Student: The target is a ribosomal subunit interface protein from Bacillales: MIRFEIHGDNLTITDAIRNYIEEKIGKLERYFNDVPNAVAHVKVKTYSNSATKIEVTIPLKNVTLRAEERNDDLYAGIDLINNKLERQVSKI

The starting nanobody, numbered sequentially, is: EVQLVESGGGLVQTGGSLRLSCTASGSLSNVIFIGWYRQVPGTQYELVAGISGRGYLIYEDSVKGRFTISRDNAKNTLYLQMNSLKPEDTGMYYCAGEWLGGTSMSWGQGTQVTVSS

Structure prediction before any mutation:
């Protein structure tokens, strides 16, 4: 089961945001034969131009999954991050 | 705190349709996120469909192509059109959302959807 540490910079991480991150990215564990006690580190930052940057880092035993995305809509950004991470984990 | 009232649930046969409605006491233009969640007994809530504050649409994979979420900002009402219903869609359906300046998600009391074979 993936554990989440979620931090907002210049943005409050609401329950809606936390729940969506955990639901979407948490499904990545299905791609592992053995699921370690992995921790996903999520940083969300809002810029003065209303853009949002999302960075996700998941250290694993022999590899670190990492993706970042800048998007005007946070939820669209989370979906794009998940697509990038899925492509990375499928290469393992 | 925003209040949410669901309606439109009921009993329907497999292959049938239902339209759920959710009326909000606050303006939908100020929402951070609003959507429909369902709970099957013995499980956690799962997001079925949602709309972000900027209008991004989200669907759970099992309902894509069958369910359509929409909203009418003039009526402060969120809709879920559910077509091609399956017994697996049976559950309690909740409208839930989070508004700017709010402290937590607001939840409705739920409406039962039962799909018979």
């Amino acid at each position: 089961m993936i554990r989440f540490e979620i931090h907002g910079d210049n943005l409050t991480i609401t329950d809606a945001i936390r729940n969506y991150i955990e639901e979407k990215i948490g499904k990545l564990e299905r791609y592992f034969n053995d699921v370690p006690n992995a921790v996903a580190h999520v940083k969300v930052k809002t810029y003065s131009n209303s853009a949002t940057k999302i960075e996700v880092t998941i250290p694993l035993k022999n590899v670190t999954l990492r993706a970042e995305e800048r998007n005007d809509d946070l939820y669209a950004g989370i979906d794009l991050i998940n697509n990038k991470l899925e492509r990375q984990v499928s290469k393992i | 705190e925003v209040q949410l009232v669901e309606s439109g649930g009921g009993l329907v046969q497999t292959g049938g349709s239902l339209r759920l409605s959710c009326t909000a006491s606050g303006s939908l233009s100020n929402v951070i996120f609003i959507g429909w969640y369902r709970q099957v007994p013995g499980t956690q809530y799962e997001l079925v469909a949602g709309i972000s504050g900027r209008g991004y649409l989200i669907y759970e994979d099992s309902v894509k192509g069958r369910f359509t979420i929409s909203r009418d900002n003039a009526k402060n009402t969120l809709y879920l059109q559910m077509n091609s219903l399956k017994p697996e869609d049976t559950g309690m359906y909740y409208c839930a959302g989070e508004w700017l300046g709010g402290t937590s998600m607001s939840w409705g009391q739920g409406t039962q959807v039962t799909v018979s074979s």

Tutor: Every structure and binding outcome here comes from computation rather than experiment.

Student: The first mutant is Phe33→Tyr/Arg54→Ser. In CDR1, Phe33 rests against the target's Ala16 and Tyr75; in CDR2, Arg54 contacts its Asp72 and Asp73, hydrogen-bonding to the Asp72 backbone. Is complex formation predicted to be favored or disfavored?

Tutor: Disfavored, with no reliable placement on the target. Serine may lack the reach and charge for that acidic loop, though Tyr33 could also be responsible.

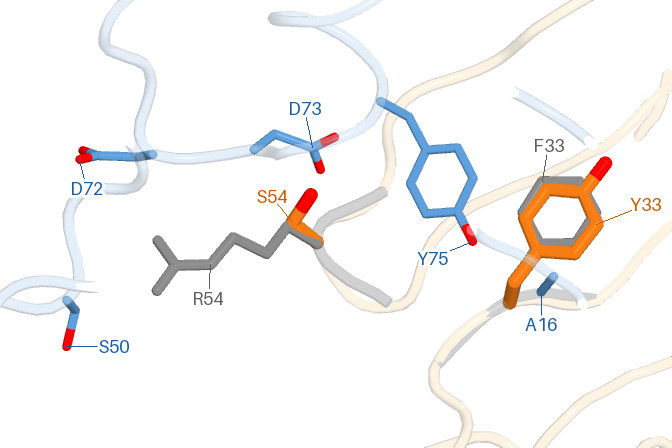
Phe33→Tyr/Arg54→Ser overlaid on the parent pose near target Ala16, Asp72, Asp73 and Tyr75, with old side chains gray, new ones orange and target residues blue. These views use one predicted model apiece and draw its polar contacts as dashes; some don't hold up in repeat predictions, and the text doesn't count them.

Student: What is Arg54→His/Ser104→Tyr likely to do to binding? Arg54 meets that acidic loop, and CDR3's Ser104 grazes target Asp15.

Tutor: Likely diminish it, and the pose is uncertain. Histidine is shorter than arginine and mostly uncharged, which could matter, as could tyrosine's bulk.

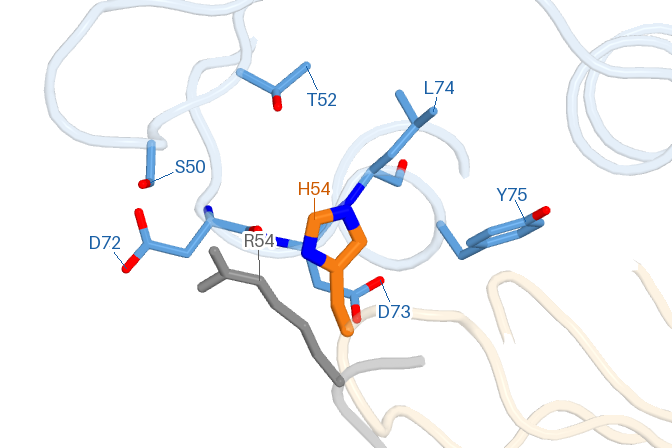
Arg54→His overlaid on the parent pose near target Asp72 and Asp73.

Student: Ile32, in CDR1, brushes target Thr14 and Tyr75. Is the nanobody predicted to bind worse after Ile32→Asn/Arg54→Lys?

Tutor: No, far better, so this becomes the parent sequence. Lys54 keeps the hydrogen bond to the target's Asp72 backbone and a positive charge beside Asp73, while Asn32 only skims Tyr75. The binder's Thr103 gains contact with target Thr14 and a backbone-to-backbone bond with Asp15. CDR3 may sit better, but neither mutation can be credited alone.

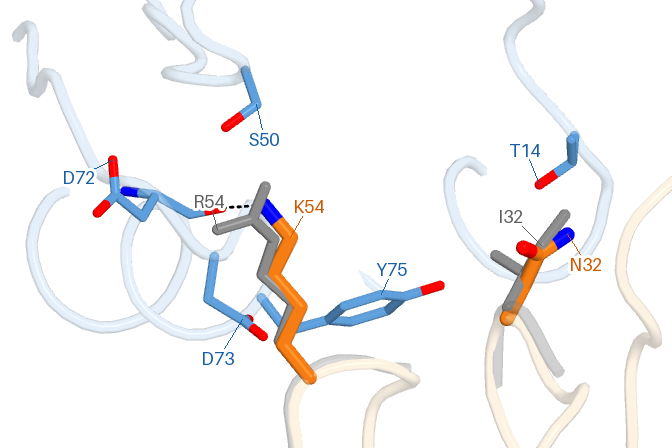
Ile32→Asn/Arg54→Lys with target Thr14, Asp72, Asp73 and Tyr75.

Student: Suppose someone swaps in Ser52→Val/Thr103→Val. CDR2's Ser52 hydrogen-bonds to target Asp73 and touches Tyr75, and Thr103 has those new contacts. Is that a predicted upgrade?

Tutor: No, a large downgrade, without a dependable pose. Both positions lose a hydroxyl, and losing the one bonded to target Asp73 is a plausible cause.

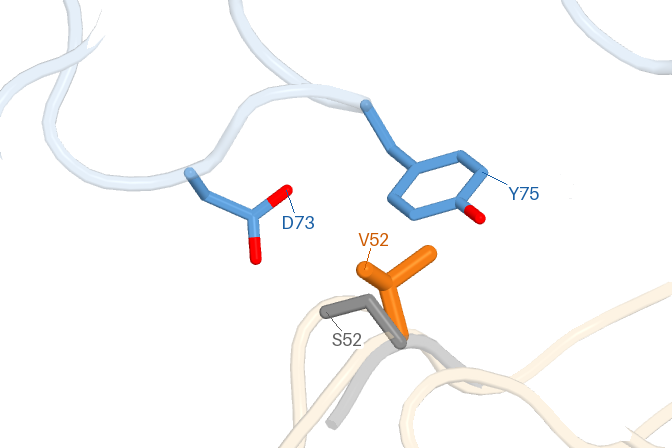
Ser52→Val overlaid on the parent pose beside target Asp73 and Tyr75.

Student: CDR2's Tyr56 lies against target Asp73, Tyr75, Ala76 and Asp79, hydrogen-bonding to Asp79. Does Tyr56→Asp/Ser104→Lys hurt predicted binding?

Tutor: Yes, badly, and no convincing complex emerges. Asp56 would remove the ring and put negative charge near the target's aspartates, although Lys104 may contribute.

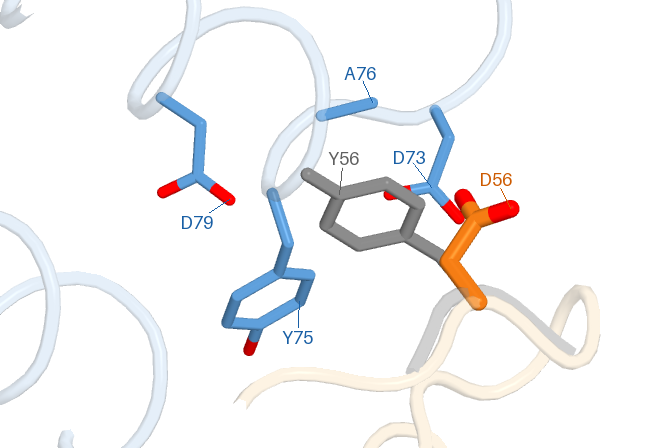
Tyr56→Asp overlaid on the parent pose among target Asp73, Tyr75, Ala76 and Asp79.

Student: At the same positions, is complex formation expected to be favored by Tyr56→Ser/Ser104→Asn?

Tutor: Strongly disfavored. Ser56 hydrogen-bonds to target Asp73 but loses the ring's packing and the bond to Asp79. Asn104 still only grazes target Asp15, so the missing ring is the likelier cause.

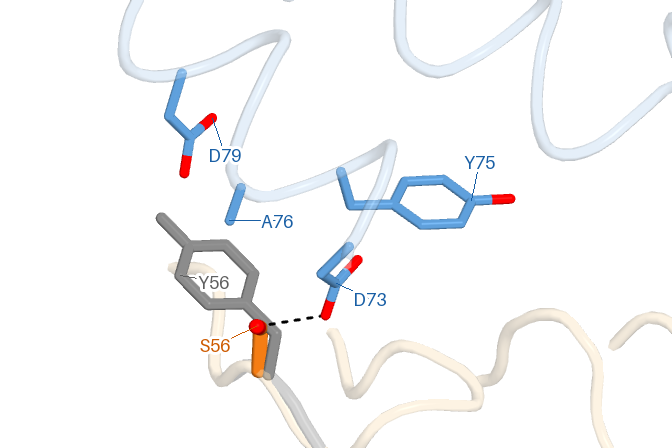
Tyr56→Ser with target Asp73, Tyr75, Ala76 and Asp79.

Student: What is Phe33→Met/Ser104→Thr likely to do to binding? Phe33 is the ring against target Ala16 and Tyr75, and Ser104 remains peripheral.

Tutor: Likely enhance it, making this the parent sequence. Met33 keeps contact with target Tyr75 but leaves Ala16, and Thr104 stays marginal. The binder's Asn32 now hydrogen-bonds to target Thr14 and Tyr75. Flexible methionine may let its neighbor settle, though the mutations aren't tested separately.

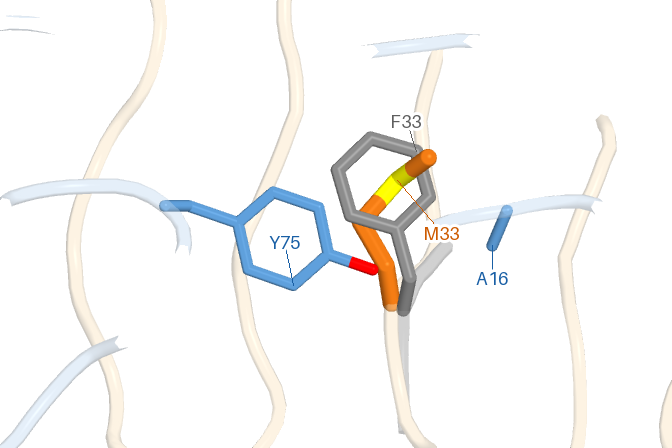
Phe33→Met with target Ala16 and Tyr75.

Student: Is predicted binding worse after Tyr56→Lys/Thr103→Arg, replacing the ring by target Asp79 and the threonine on target Thr14?

Tutor: Yes, far worse, with the pose in doubt. Positive charge might seem suited to aspartates, but lysine probably can't replace the ring's packing, and Arg103 may be too large.

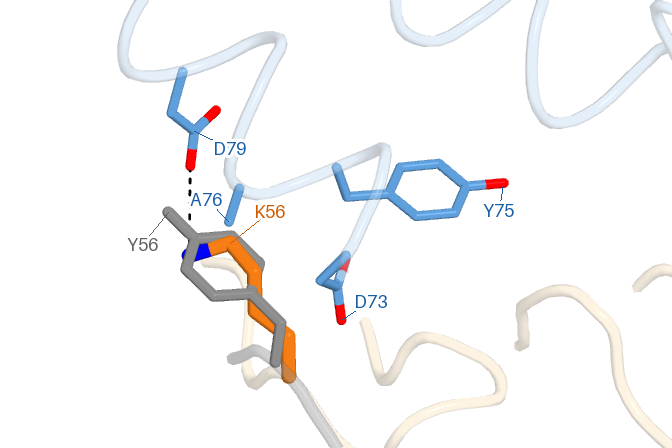
Tyr56→Lys with target Asp73, Tyr75, Ala76 and Asp79.

Student: CDR3's Met105 sits against target Ala16. Would Tyr56→Ala/Met105→Arg be an upgrade in the predictions?

Tutor: No, a steep downgrade, and the nanobody finds no clear position. Alanine strips away the ring, while arginine brings charge to a nonpolar contact; either could be costly.

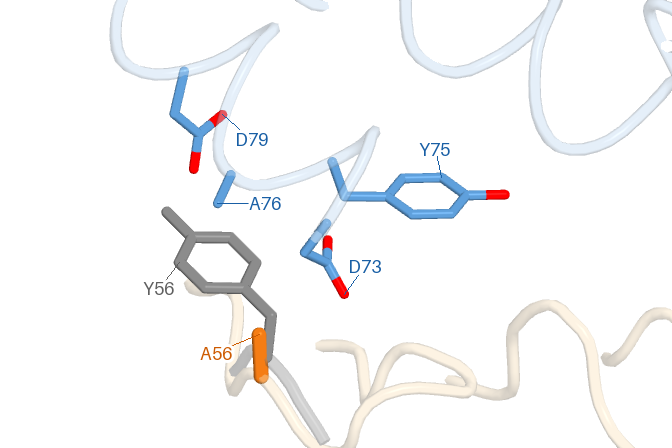
Tyr56→Ala overlaid on the parent pose near target Asp73, Tyr75, Ala76 and Asp79.

Student: CDR3's Gly102 just reaches target Thr14. Does Tyr56→Leu/Gly102→Trp hurt modelled binding?

Tutor: Yes, greatly, leaving no trustworthy pose. Leucine has neither tyrosine's flat face nor its hydroxyl, and tryptophan could crowd the loop.

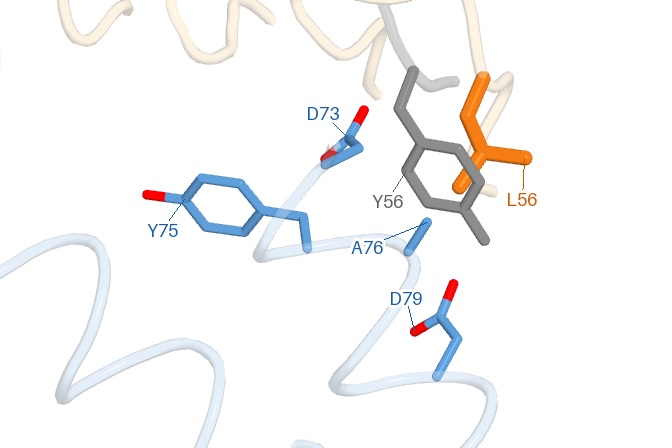
Tyr56→Leu with target Asp73, Tyr75, Ala76 and Asp79.

Student: Ser52→Pro/Tyr56→Arg replaces the hydroxyls bonded to target Asp73 and Asp79. Is complex formation predicted to be favored?

Tutor: Strongly disfavored. Pro52 touches target Tyr75 but loses the bond to Asp73, which Arg56 bonds to only through its backbone. Asn32 loses its hydrogen bonds. The binder's Met33 gains contact with target Ala16, and Met105 with Asp15, but these apparently cannot compensate.

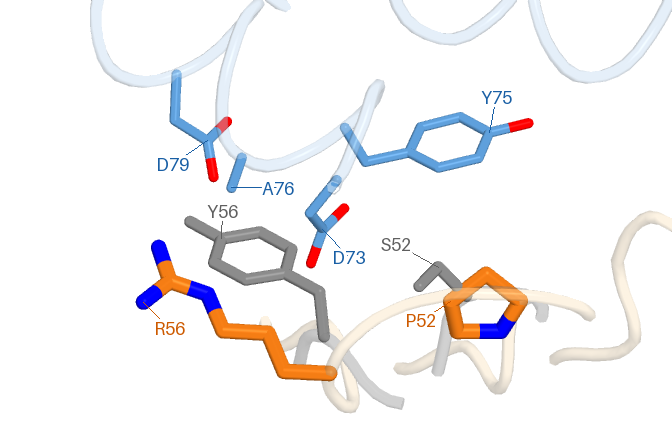
Ser52→Pro/Tyr56→Arg with target Asp73, Tyr75, Ala76 and Asp79.

Student: CDR2's Ile58 nestles against target Tyr20 and Tyr75. What is Ser52→Val/Ile58→His likely to do to binding?

Tutor: Likely diminish it sharply. Val52 touches both tyrosines but loses the bond to target Asp73. His58 hydrogen-bonds to target Tyr20 and touches Lys24, leaving Tyr75. Despite new contacts elsewhere, the binder's Asn32 and Met33 lose their hold, which suggests a shifted fit.

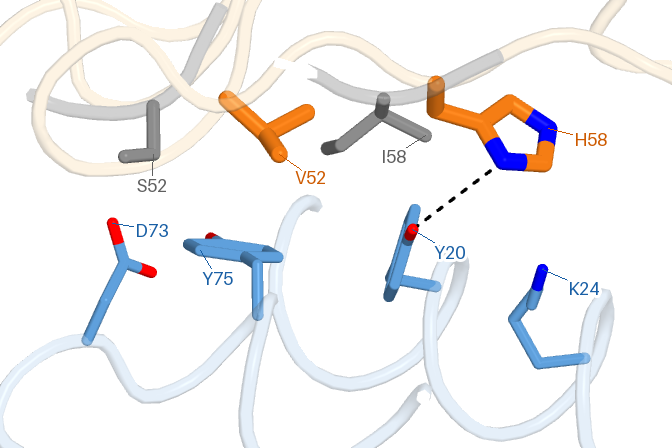
Ser52→Val/Ile58→His with target Tyr20, Lys24, Asp73 and Tyr75.

Student: Is the nanobody expected to bind worse after Ile58→Leu/Gly102→Asp, changing that tyrosine contact and the glycine near target Thr14?

Tutor: No, about the same, so the parent sequence stays. Leu58 reaches both target tyrosines, probably because it matches isoleucine in size and hydrophobicity. Asp102 stays peripheral, and Lys54 adds a bond to the target's Ser50 backbone without evident benefit.

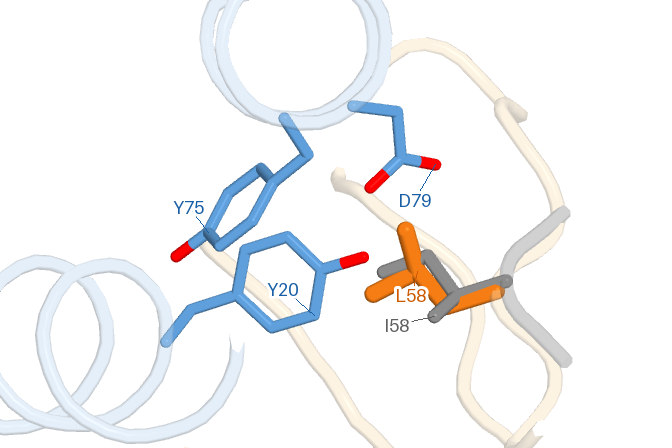
Ile58→Leu with target Tyr20, Tyr75 and Asp79.

Student: Suppose we take Lys54→Thr/Tyr56→Phe, altering the residues bonded to target Asp72 and Asp79. Is that a predicted upgrade?

Tutor: No, a downgrade. Phe56 keeps the packing but loses the bond to target Asp79. Thr54 bonds to target Asp73 instead of Asp72, and Asn32 loses its bond to target Tyr75. Keeping the ring may explain why the drop is milder than in other mutants at 56.

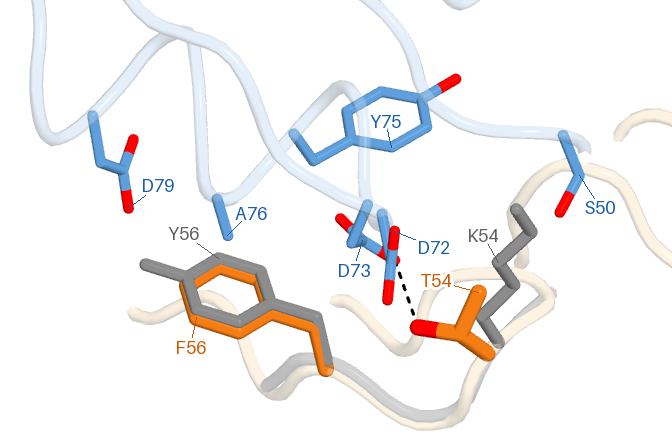
Lys54→Thr/Tyr56→Phe with target Asp72, Asp73, Tyr75, Ala76 and Asp79.

Student: Ile58 spans the target tyrosines, and Thr104 brushes target Asp15. Does Ile58→Val/Thr104→Val hurt predicted binding?

Tutor: Yes, it does. Val58 keeps target Tyr20 but loses Tyr75, while Val104 stays marginal. Valine is probably too short to span both rings.

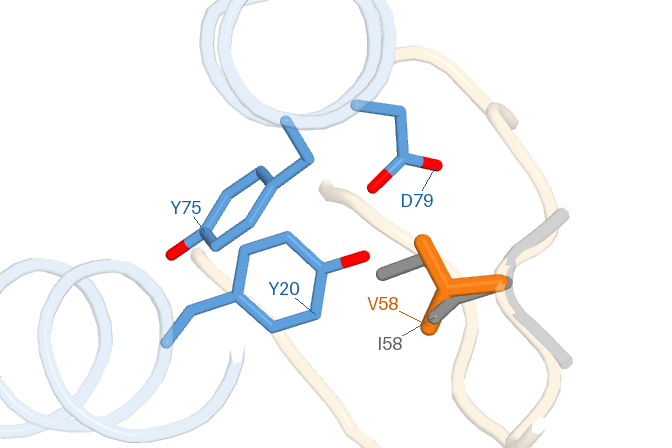
Ile58→Val with target Tyr20, Tyr75 and Asp79.

Student: With Thr103 still against target Thr14 and Asp15, is complex formation expected to be favored by Ile58→Asn/Thr103→Asp?

Tutor: Strongly disfavored, and the placement is unreliable. Asn58 makes a hydrophobic contact polar, and Asp103 may repel target Asp15.

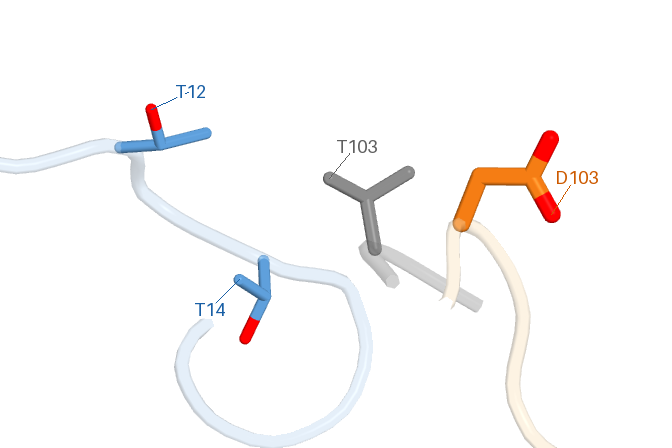
Thr103→Asp overlaid on the parent pose near target Thr12 and Thr14.

Student: CDR3's Glu98 lies against target Thr14 and Ala16, hydrogen-bonding to Thr14 and the Ala16 backbone. What is Tyr56→Arg/Glu98→Pro likely to do to binding?

Tutor: Likely diminish it greatly, with no credible pose. Proline cannot supply glutamate's hydrogen bonds and may distort CDR3, while the ring at 56 is lost again.

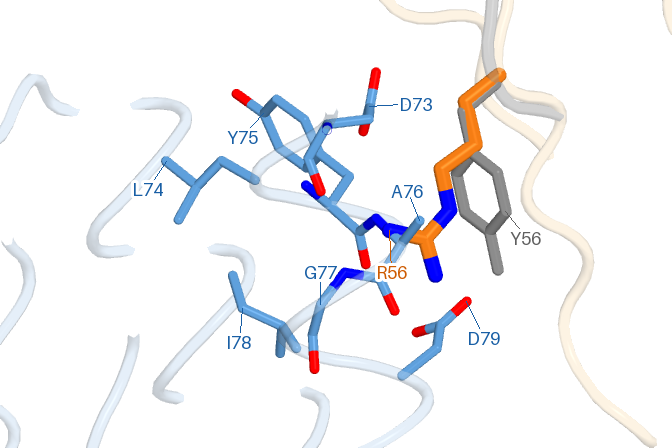
Tyr56→Arg overlaid on the parent pose near target Asp73, Tyr75, Ala76 and Asp79.

Student: Which design comes out best?

Tutor: The one carrying Ile32→Asn/Phe33→Met/Arg54→Lys/Ser104→Thr, with a confident pose and far better predicted binding than the start: EVQLVESGGGLVQTGGSLRLSCTASGSLSNVNMIGWYRQVPGTQYELVAGISGKGYLIYEDSVKGRFTISRDNAKNTLYLQMNSLKPEDTGMYYCAGEWLGGTTMSWGQGTQVTVSS

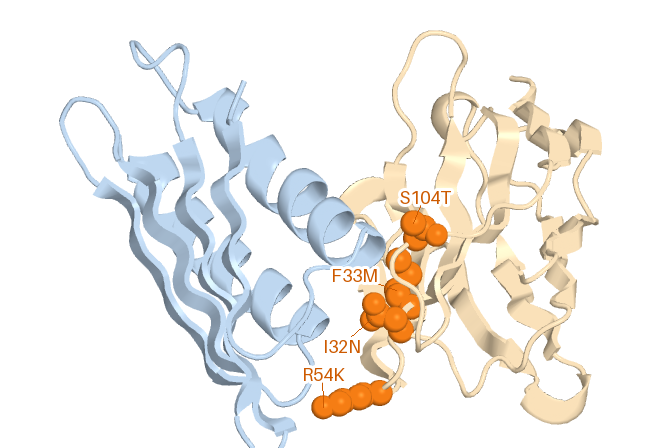
The final complex, with the target pale blue, the binder pale orange and side chains that differ from the start as orange spheres.

Student: What does this target want from a binder?

Tutor: The predictions favor surrounding the target's Tyr75 and hydrogen-bonding to the nearby aspartates. On the binder, that means tyrosine at 56, a small hydroxyl at 52, lysine at 54, and isoleucine or leucine at 58, which also reaches target Tyr20. Asn32 and Met33 complete that patch.

The binder's Glu98, Thr103 and Met105 hold the target's stretch from Thr14 to Ala16, and framework Glu60 forms a salt bridge with target Lys27. Binder positions 102 and 104 are marginal contacts.

Because mutations come in pairs, single-position lessons are inferences. Still, the predictions argue against losing the ring at 56 or the hydroxyl at 52, putting a shorter or polar residue at 58, or replacing Thr103.